The target was a DUF11 domain-containing protein from Peptoniphilaceae.

Target sequence: MRIFYAIKNMEICINSVGAGIEYFRINGADAIDDLKICIPNYGVDKTFRYPTDGLFVDEEYDVVSKSEDMCVLRCACEGIESFVVYQFTNDNVSVNVNVINNSDHTIKMNPAVVIDWKNNLGSQNIVSEISGYKLESTSDFVDGNCSYYVSNLNRDSVGPKFGLKSGEKCSISAKIRIVS

Starting binder sequence: SIRKEAERQGRKAVKTAKKRVEAGSPNAERDAALIRLVEFLLAFGKDPAADLRVFIRILEQLEAED

Structure prediction before any mutation:
Amino acid sequence: MRIFYAIKNMEICINSVGAGIEYFRINGADAIDDLKICIPNYGVDKTFRYPTDGLFVDEEYDVVSKSEDMCVLRCACEGIESFVVYQFTNDNVSVNVNVINNSDHTIKMNPAVVIDWKNNLGSQNIVSEISGYKLESTSDFVDGNCSYYVSNLNRDSVGPKFGLKSGEKCSISAKIRIVS
Amino acid sequence: SIRKEAERQGRKAVKTAKKRVEAGSPNAERDAALIRLVEFLLAFGKDPAADLRVFIRILEQLEAED
């Protein structure tokens, strides 16, 4: 299912399969190719426990809350529960990914919000914490030319890796802000 | 403080919503998932200004389902 938002000069399409952004347009021009949510792992899992880019990129999420400026999606798979929260304002799109380990064992985490920018300029801010962390990024517009940057927890194939114990929670986030 | 008030409202809304779920509301499974999310945000949110809007929207949805 596709969920559509049009807010000021932004057009956003969220796909319930994977809970990512299928397109994000600013004044009709594509800003990104996509946004993907990779849980528990980004990229190839060298232990082969999980598929490339994790369990959820091809899973159907339930849309559990939807309003004119917010969308909440939920999926549970193999003891991992993911809540994806999108929030929109006139100048930003934010996603917060909240993960719960409902299994009886520690899950090795290497999660990511991966944004494939149409015009990658390579600038970003990242916040990371033990037991949980946030990824934060901003997109800028200057004189009609867009400045974008990649928001990625695992930019050099070595990202934050940690164990999420039974019952533990973590959070990652990304924010696309249009600077005018 | 705005954070403490939002947390207090969140805890009240969770308590009310749990009663509705136990009473067998038509949307019990969805409501239980939303309750789990609100409890996550109350326990894990380190910056309530960044999370406050999510709390308010979830609270409004839980109340509206009555």
């Amino acid at each position: 299912m596709r969920i559509f938002y049009a807010i000021k000069n932004m057009e956003i399409c969220i796909n319930s399969v994977g809970a990512g952004i299928e397109y994000f347009r600013i004044n009709g021009a594509d800003a990104i190719d996509d946004l993907k949510i990779c849980i528990p792992n980004y990229g190839v899992d060298k232990t082969f426990r999980y598929p490339t880019d994790g369990l959820f990129v091809d899973e159907e999420y339930d849309v559990v809350s939807k309003s004119e400026d917010m969308c909440v999606l939920r999926c549970a798979c193999e003891g991992i529960e993911s809540f994806v929260v999108y929030q929109f304002t006139n100048d930003n799109v934010s996603v917060n990914v909240n993960v719960i380990n409902n299994s009886d064992h520690t899950i090795k985490m290497n999660p990511a919000v991966v944004i494939d920018w149409k015009n990658n300029l390579g600038s970003q801010n990242i916040v990371s914490e033990i037991s949980g962390y946030k990824l934060e990024s901003t997109s800028d517009f200057v004189d009609g030319n867009c400045s974008y940057y990649v928001s990625n927890l695992n930019r050099d194939s070595v990202g934050p890796k940690f164990g999420l114990k039974s019952g533990e929670k973590c959070s990652i986030s990304a924010k696309i802000r249009i600077v005018s | 403080s705005i954070r403490k008030e939002a947390e207090r409202q969140g805890r009240k809304a969770v308590k009310t919503a749990k009663k509705r779920v136990e009473a067998g509301s038509p949307n019990a499974e969805r409501d239980a998932a939303l309750i789990r999310l609100v409890e996550f945000l109350l326990a894990f949110g380190k910056d309530p200004a960044a999370d406050l809007r999510v709390f308010i929207r979830i609270l409004e949805q839980l109340e509206a389902e009555d």

All structures described here were modelled, and every effect on binding is a prediction drawn from them, not a measurement.

## Variant 1: F44M

The replacement F44M, in the binder's second helix, left computed binding about the same. F44 had rested against K169 and C170 on a target strand, and methionine met the same residues. A flexible nonpolar side chain could apparently stand in for the aromatic ring. With no gain, the starting design remained the parent sequence, the best design so far and the basis for the next variant.

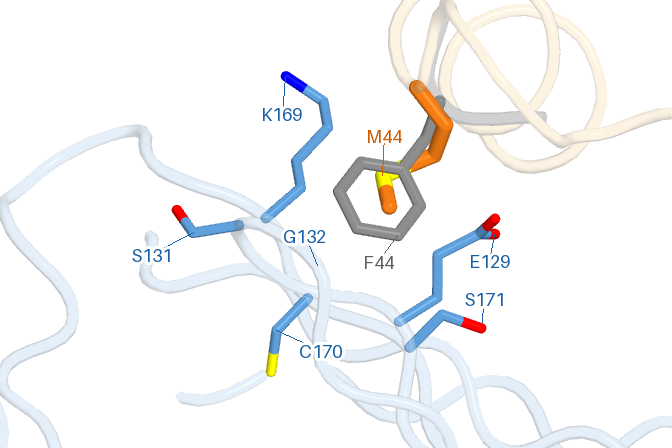
F44M beside target K169, C170 and S171, with the old side chain in gray, the new one in orange and target residues in blue. Dashes in these pictures mark polar contacts in a single prediction; a bond that most other predictions lack is treated as absent in the text.

## Variant 2: F44E

F44E, at the same position, finished level with the parent sequence in the prediction and was not kept. Glutamate might in principle pair with target K169, against which phenylalanine had packed, but the variant could not be placed reliably on the target. The result therefore gave no evidence of a new salt bridge.

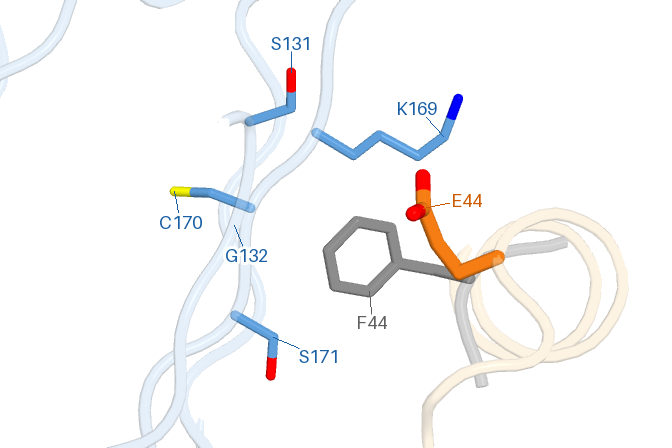
F44E superimposed on the parent sequence's pose, with target K169, C170 and S171.

## Variant 3: D47F

Computed binding went down with D47F, in the loop between the binder's second and third helices. D47 had made no persistent contact with the target, and the variant's binding position was uncertain, so contacts did not explain the loss. One possibility is that the loop suited a small, charged residue better than a bulky hydrophobic ring.

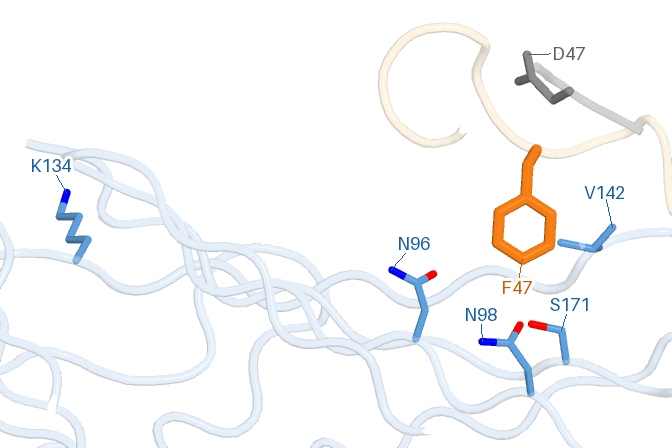
D47F, shown with target N96, N98, K134, V142 and S171.

## Variant 4: L37K

L37K, in the second helix, came out behind in the prediction. Leucine had lain against target F83 and V85, a hydrophobic patch on the strands, whereas the lysine variant had no well-defined binding position. Burying a charge is costly without a partner to compensate for the water it loses, which probably made lysine a poor match for this patch.

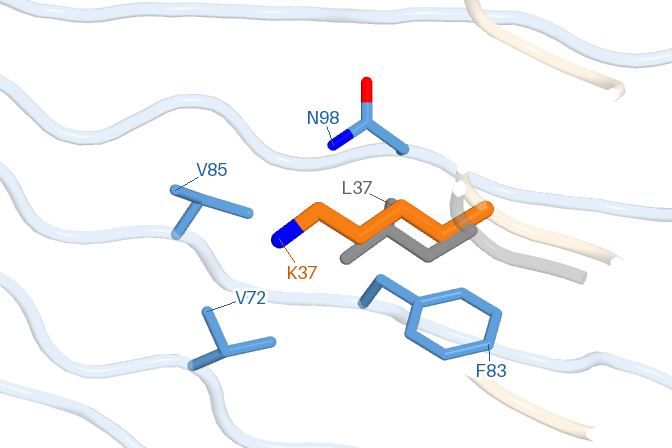
L37K overlaid on the parent sequence's pose, near target V72, F83, V85 and N98.

## Variant 5: L37D

L37D placed the opposite charge at that position and was also expected to hurt. No dependable model of the complex emerged to show what replaced leucine's contacts with target F83 and V85. Since both a long positive and a short negative side chain fell behind, the likely requirement was nonpolar character, and L37 was retained.

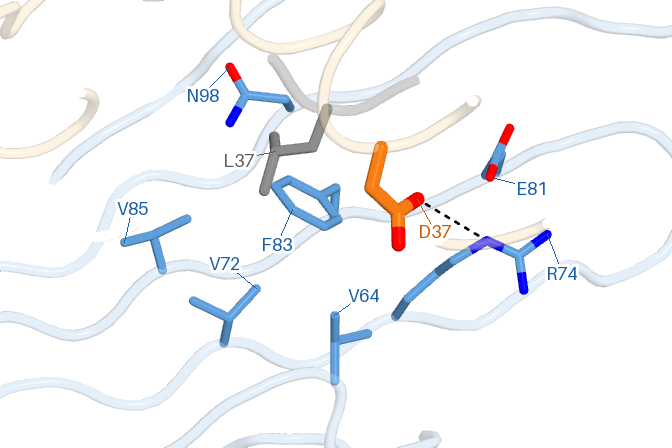
L37D among target residues including V72, R74, F83 and V85.

## Variant 6: F40D

With F40D, one turn further along the second helix, computed binding fell. The ring had spanned target N98, I100, K169 and S171, while the aspartate variant could not be positioned with confidence. Aspartate offers little surface for such broad packing, and any attraction to target K169 seemed insufficient to compensate.

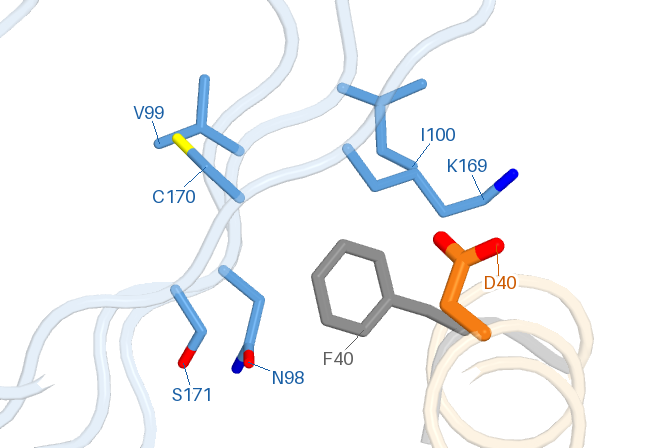
F40D placed on the parent sequence's pose, with target N98, I100, K169 and S171.

## Variant 7: Q61E

Q61E, in the third helix, made no clear difference to predicted binding. Glutamine had hydrogen-bonded to the backbone of target V64 and to S65, against which it also packed. Glutamate has a similar shape but lacks the amide hydrogen-bond donor; because the variant's placement was uncertain, the fate of those bonds was unknown. The starting design was still the parent sequence.

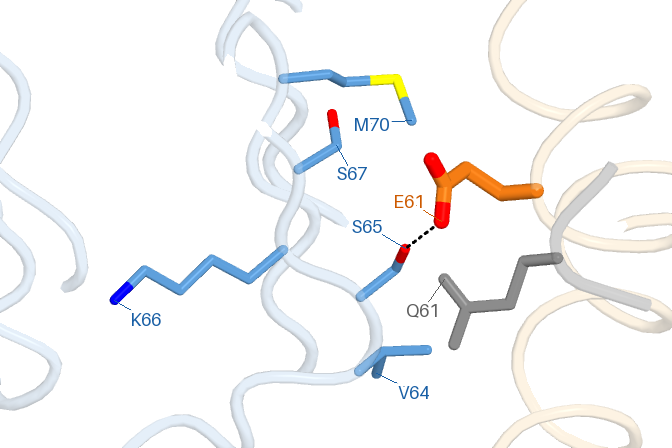
Q61E alongside target V64, S65, K66, S67 and M70.

## Variant 8: I56T

I56T, also in the third helix, came out far ahead in the prediction. Neither isoleucine nor threonine held a lasting contact with the target, so direct interactions did not account for the gain. The smaller, more polar side chain may have reduced exposed hydrophobic surface or altered how the binder's helices settled together. This variant became the parent sequence.

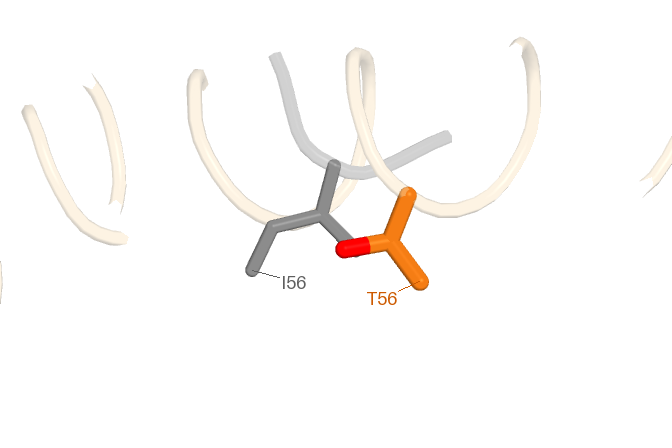
I56T on the binder, with no target residue near enough to be drawn.

## Variant 9: A50V

Against the new parent sequence, A50V, early in the third helix, sent computed binding sharply down. Alanine had only grazed target Q87, and the valine variant found no reliable position on the target. Valine is larger, branches close to the backbone and favors helices less, so crowding or a disturbed helix could have been responsible.

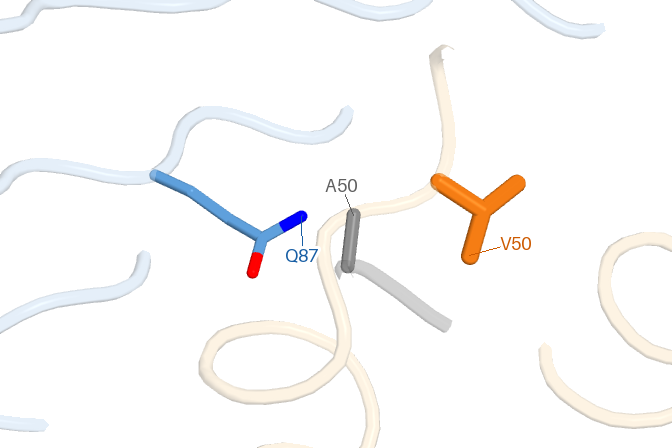
A50V superimposed on the parent sequence's pose, next to target Q87.

## Variant 10: R30W

R30W, in the second helix, was expected to hurt considerably. Both arginine and tryptophan lay against target V64, leaving the loss unexplained by that contact. Arginine combines a flexible hydrocarbon stem with a charged tip, which may have suited a site near the acidic target D62 better than a rigid ring did.

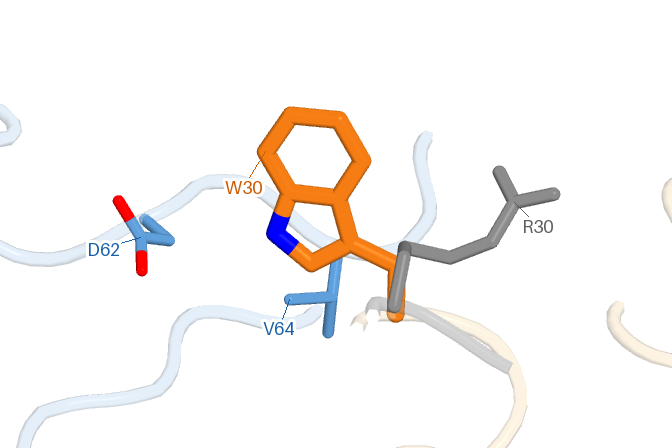
R30W with target D62 and V64.

## Variant 11: R57W

The third-helix replacement R57W fell far behind the parent sequence in the prediction. Arginine had formed a salt bridge with target D69 and leaned on M70. Tryptophan lost the bridge but spread across target S65, K66, S67, M70 and V72, forming a hydrogen bond to S67.

Contacts elsewhere shifted too. Binder A33 moved from target F83 to V64, and binder F40 and F44 picked up target V99 and C170, respectively. Packing was lost between binder R36 and target E81, and between binder V54 and target Q87. The wider footprint of tryptophan apparently could not make up for the missing charge pair and the rearrangement.

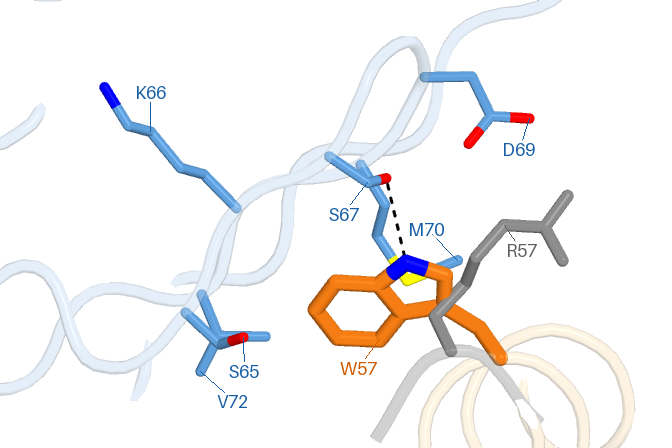
R57W amid target S65, K66, S67, D69, M70 and V72.

## Variant 12: A50I

Computed binding dropped steeply with A50I. In place of alanine's glancing contact with target Q87, there was no trustworthy bound arrangement to examine. The agreement with A50V suggested that this helical position tolerated larger, β-branched residues poorly, although the effects of size and branching could not be separated.

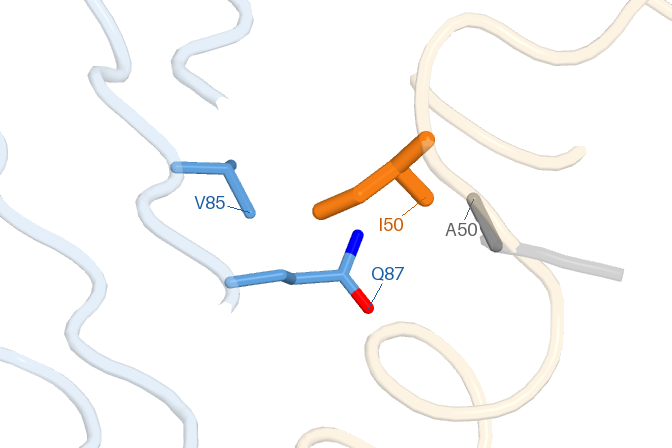
A50I overlaid on the parent sequence's pose, beside target V85 and Q87.

## Variant 13: K46I

K46I, in the loop after the second helix, was essentially neutral in the prediction. Neither side chain engaged the target consistently, although nearby binder F44 gained contacts with target C170 and S171. The lysine's charge thus seemed dispensable, and the added packing brought no evident benefit. The replacement was not carried forward.

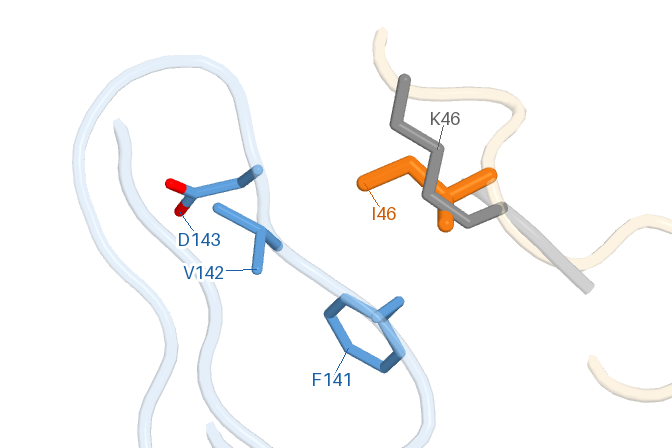
K46I, shown with target F141, V142 and D143.

## Variant 14: R57Y

R57Y produced a large decline in computed binding. Tyrosine lay against target S67, D69 and M70 and exchanged arginine's salt bridge to D69 for a hydrogen bond, while binder V54 lost contact with target Q87. Both aromatic replacements had removed the positive charge and fared much worse, which pointed to the pairing with D69 as important, though ring bulk may also have contributed.

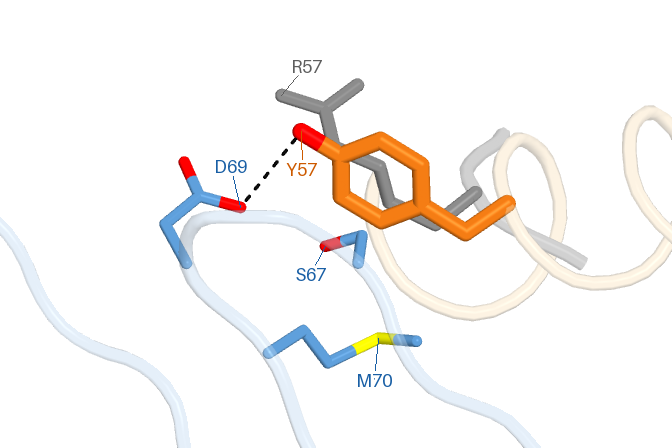
R57Y next to target S67, D69 and M70.

## Variant 15: F44M with T56 present

F44M, now made in the parent sequence carrying I56T, came out ahead in the prediction and was kept. Here phenylalanine had rested on target K169, whereas methionine only brushed K169 and S171. Binder F40 traded target S171 for V99, and binder A33 and V54 lost their respective contacts with target F83 and Q87.

These changes offered no clear explanation, although a flexible side chain may have let the helix settle more favorably. Because the same replacement had been neutral in the starting design, its benefit appeared to depend on the sequence around it.

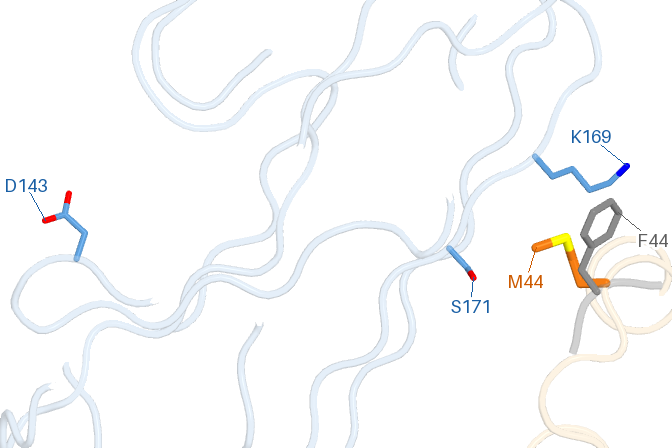
F44M with target D143, K169 and S171.

## The resulting design and the target's preferences

The best design overall combined I56T and F44M. It came out far ahead of the starting design in the prediction, and its interface was modelled with confidence.

Final binder sequence: SIRKEAERQGRKAVKTAKKRVEAGSPNAERDAALIRLVEFLLAMGKDPAADLRVFTRILEQLEAED

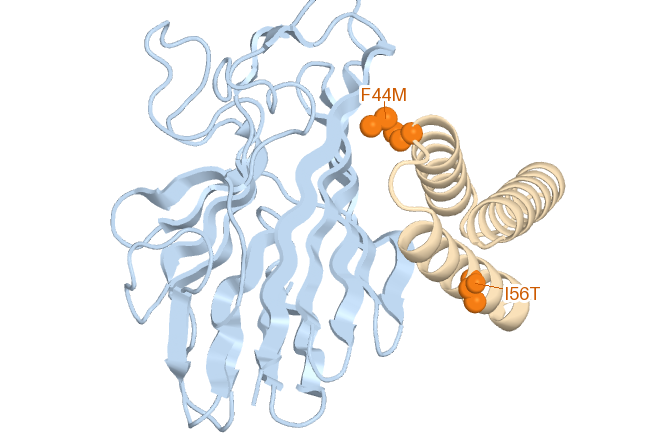
The whole final complex, with the target in pale blue, the binder in pale orange and the side chains changed by F44M and I56T as orange spheres.

The predictions favored a binder that laid nonpolar side chains from its second helix across the target's strands. In the final model, binder L37 covered target V72, F83 and V85, binder F40 covered target N98, V99, I100 and K169, and binder R30 and L34 met target V64. From the third helix, V54 and R57 rested on target M70. Polar contacts accompanied this packing: binder R57 paired with target D69, binder R36 paired with target E81 and hydrogen-bonded to N102, and binder Q61 hydrogen-bonded to target S65. L34, R36 and V54 were never replaced, so their roles rested on the models alone.

The preferred side chains were therefore a hydrophobic one at binder position 37, a broad nonpolar one at 40, arginine at 30 and 57, and a small residue at 50. Threonine at 56, and methionine at 44 in its presence, were favored despite making little or no contact. The predictions argued against charges at 37, aspartate at 40, tryptophan at 30, aromatic rings at 57, phenylalanine at 47 and larger β-branched residues at 50. Overall, they favored preserving the hydrophobic packing and the salt bridge to target D69 over adding bulk to gain contacts.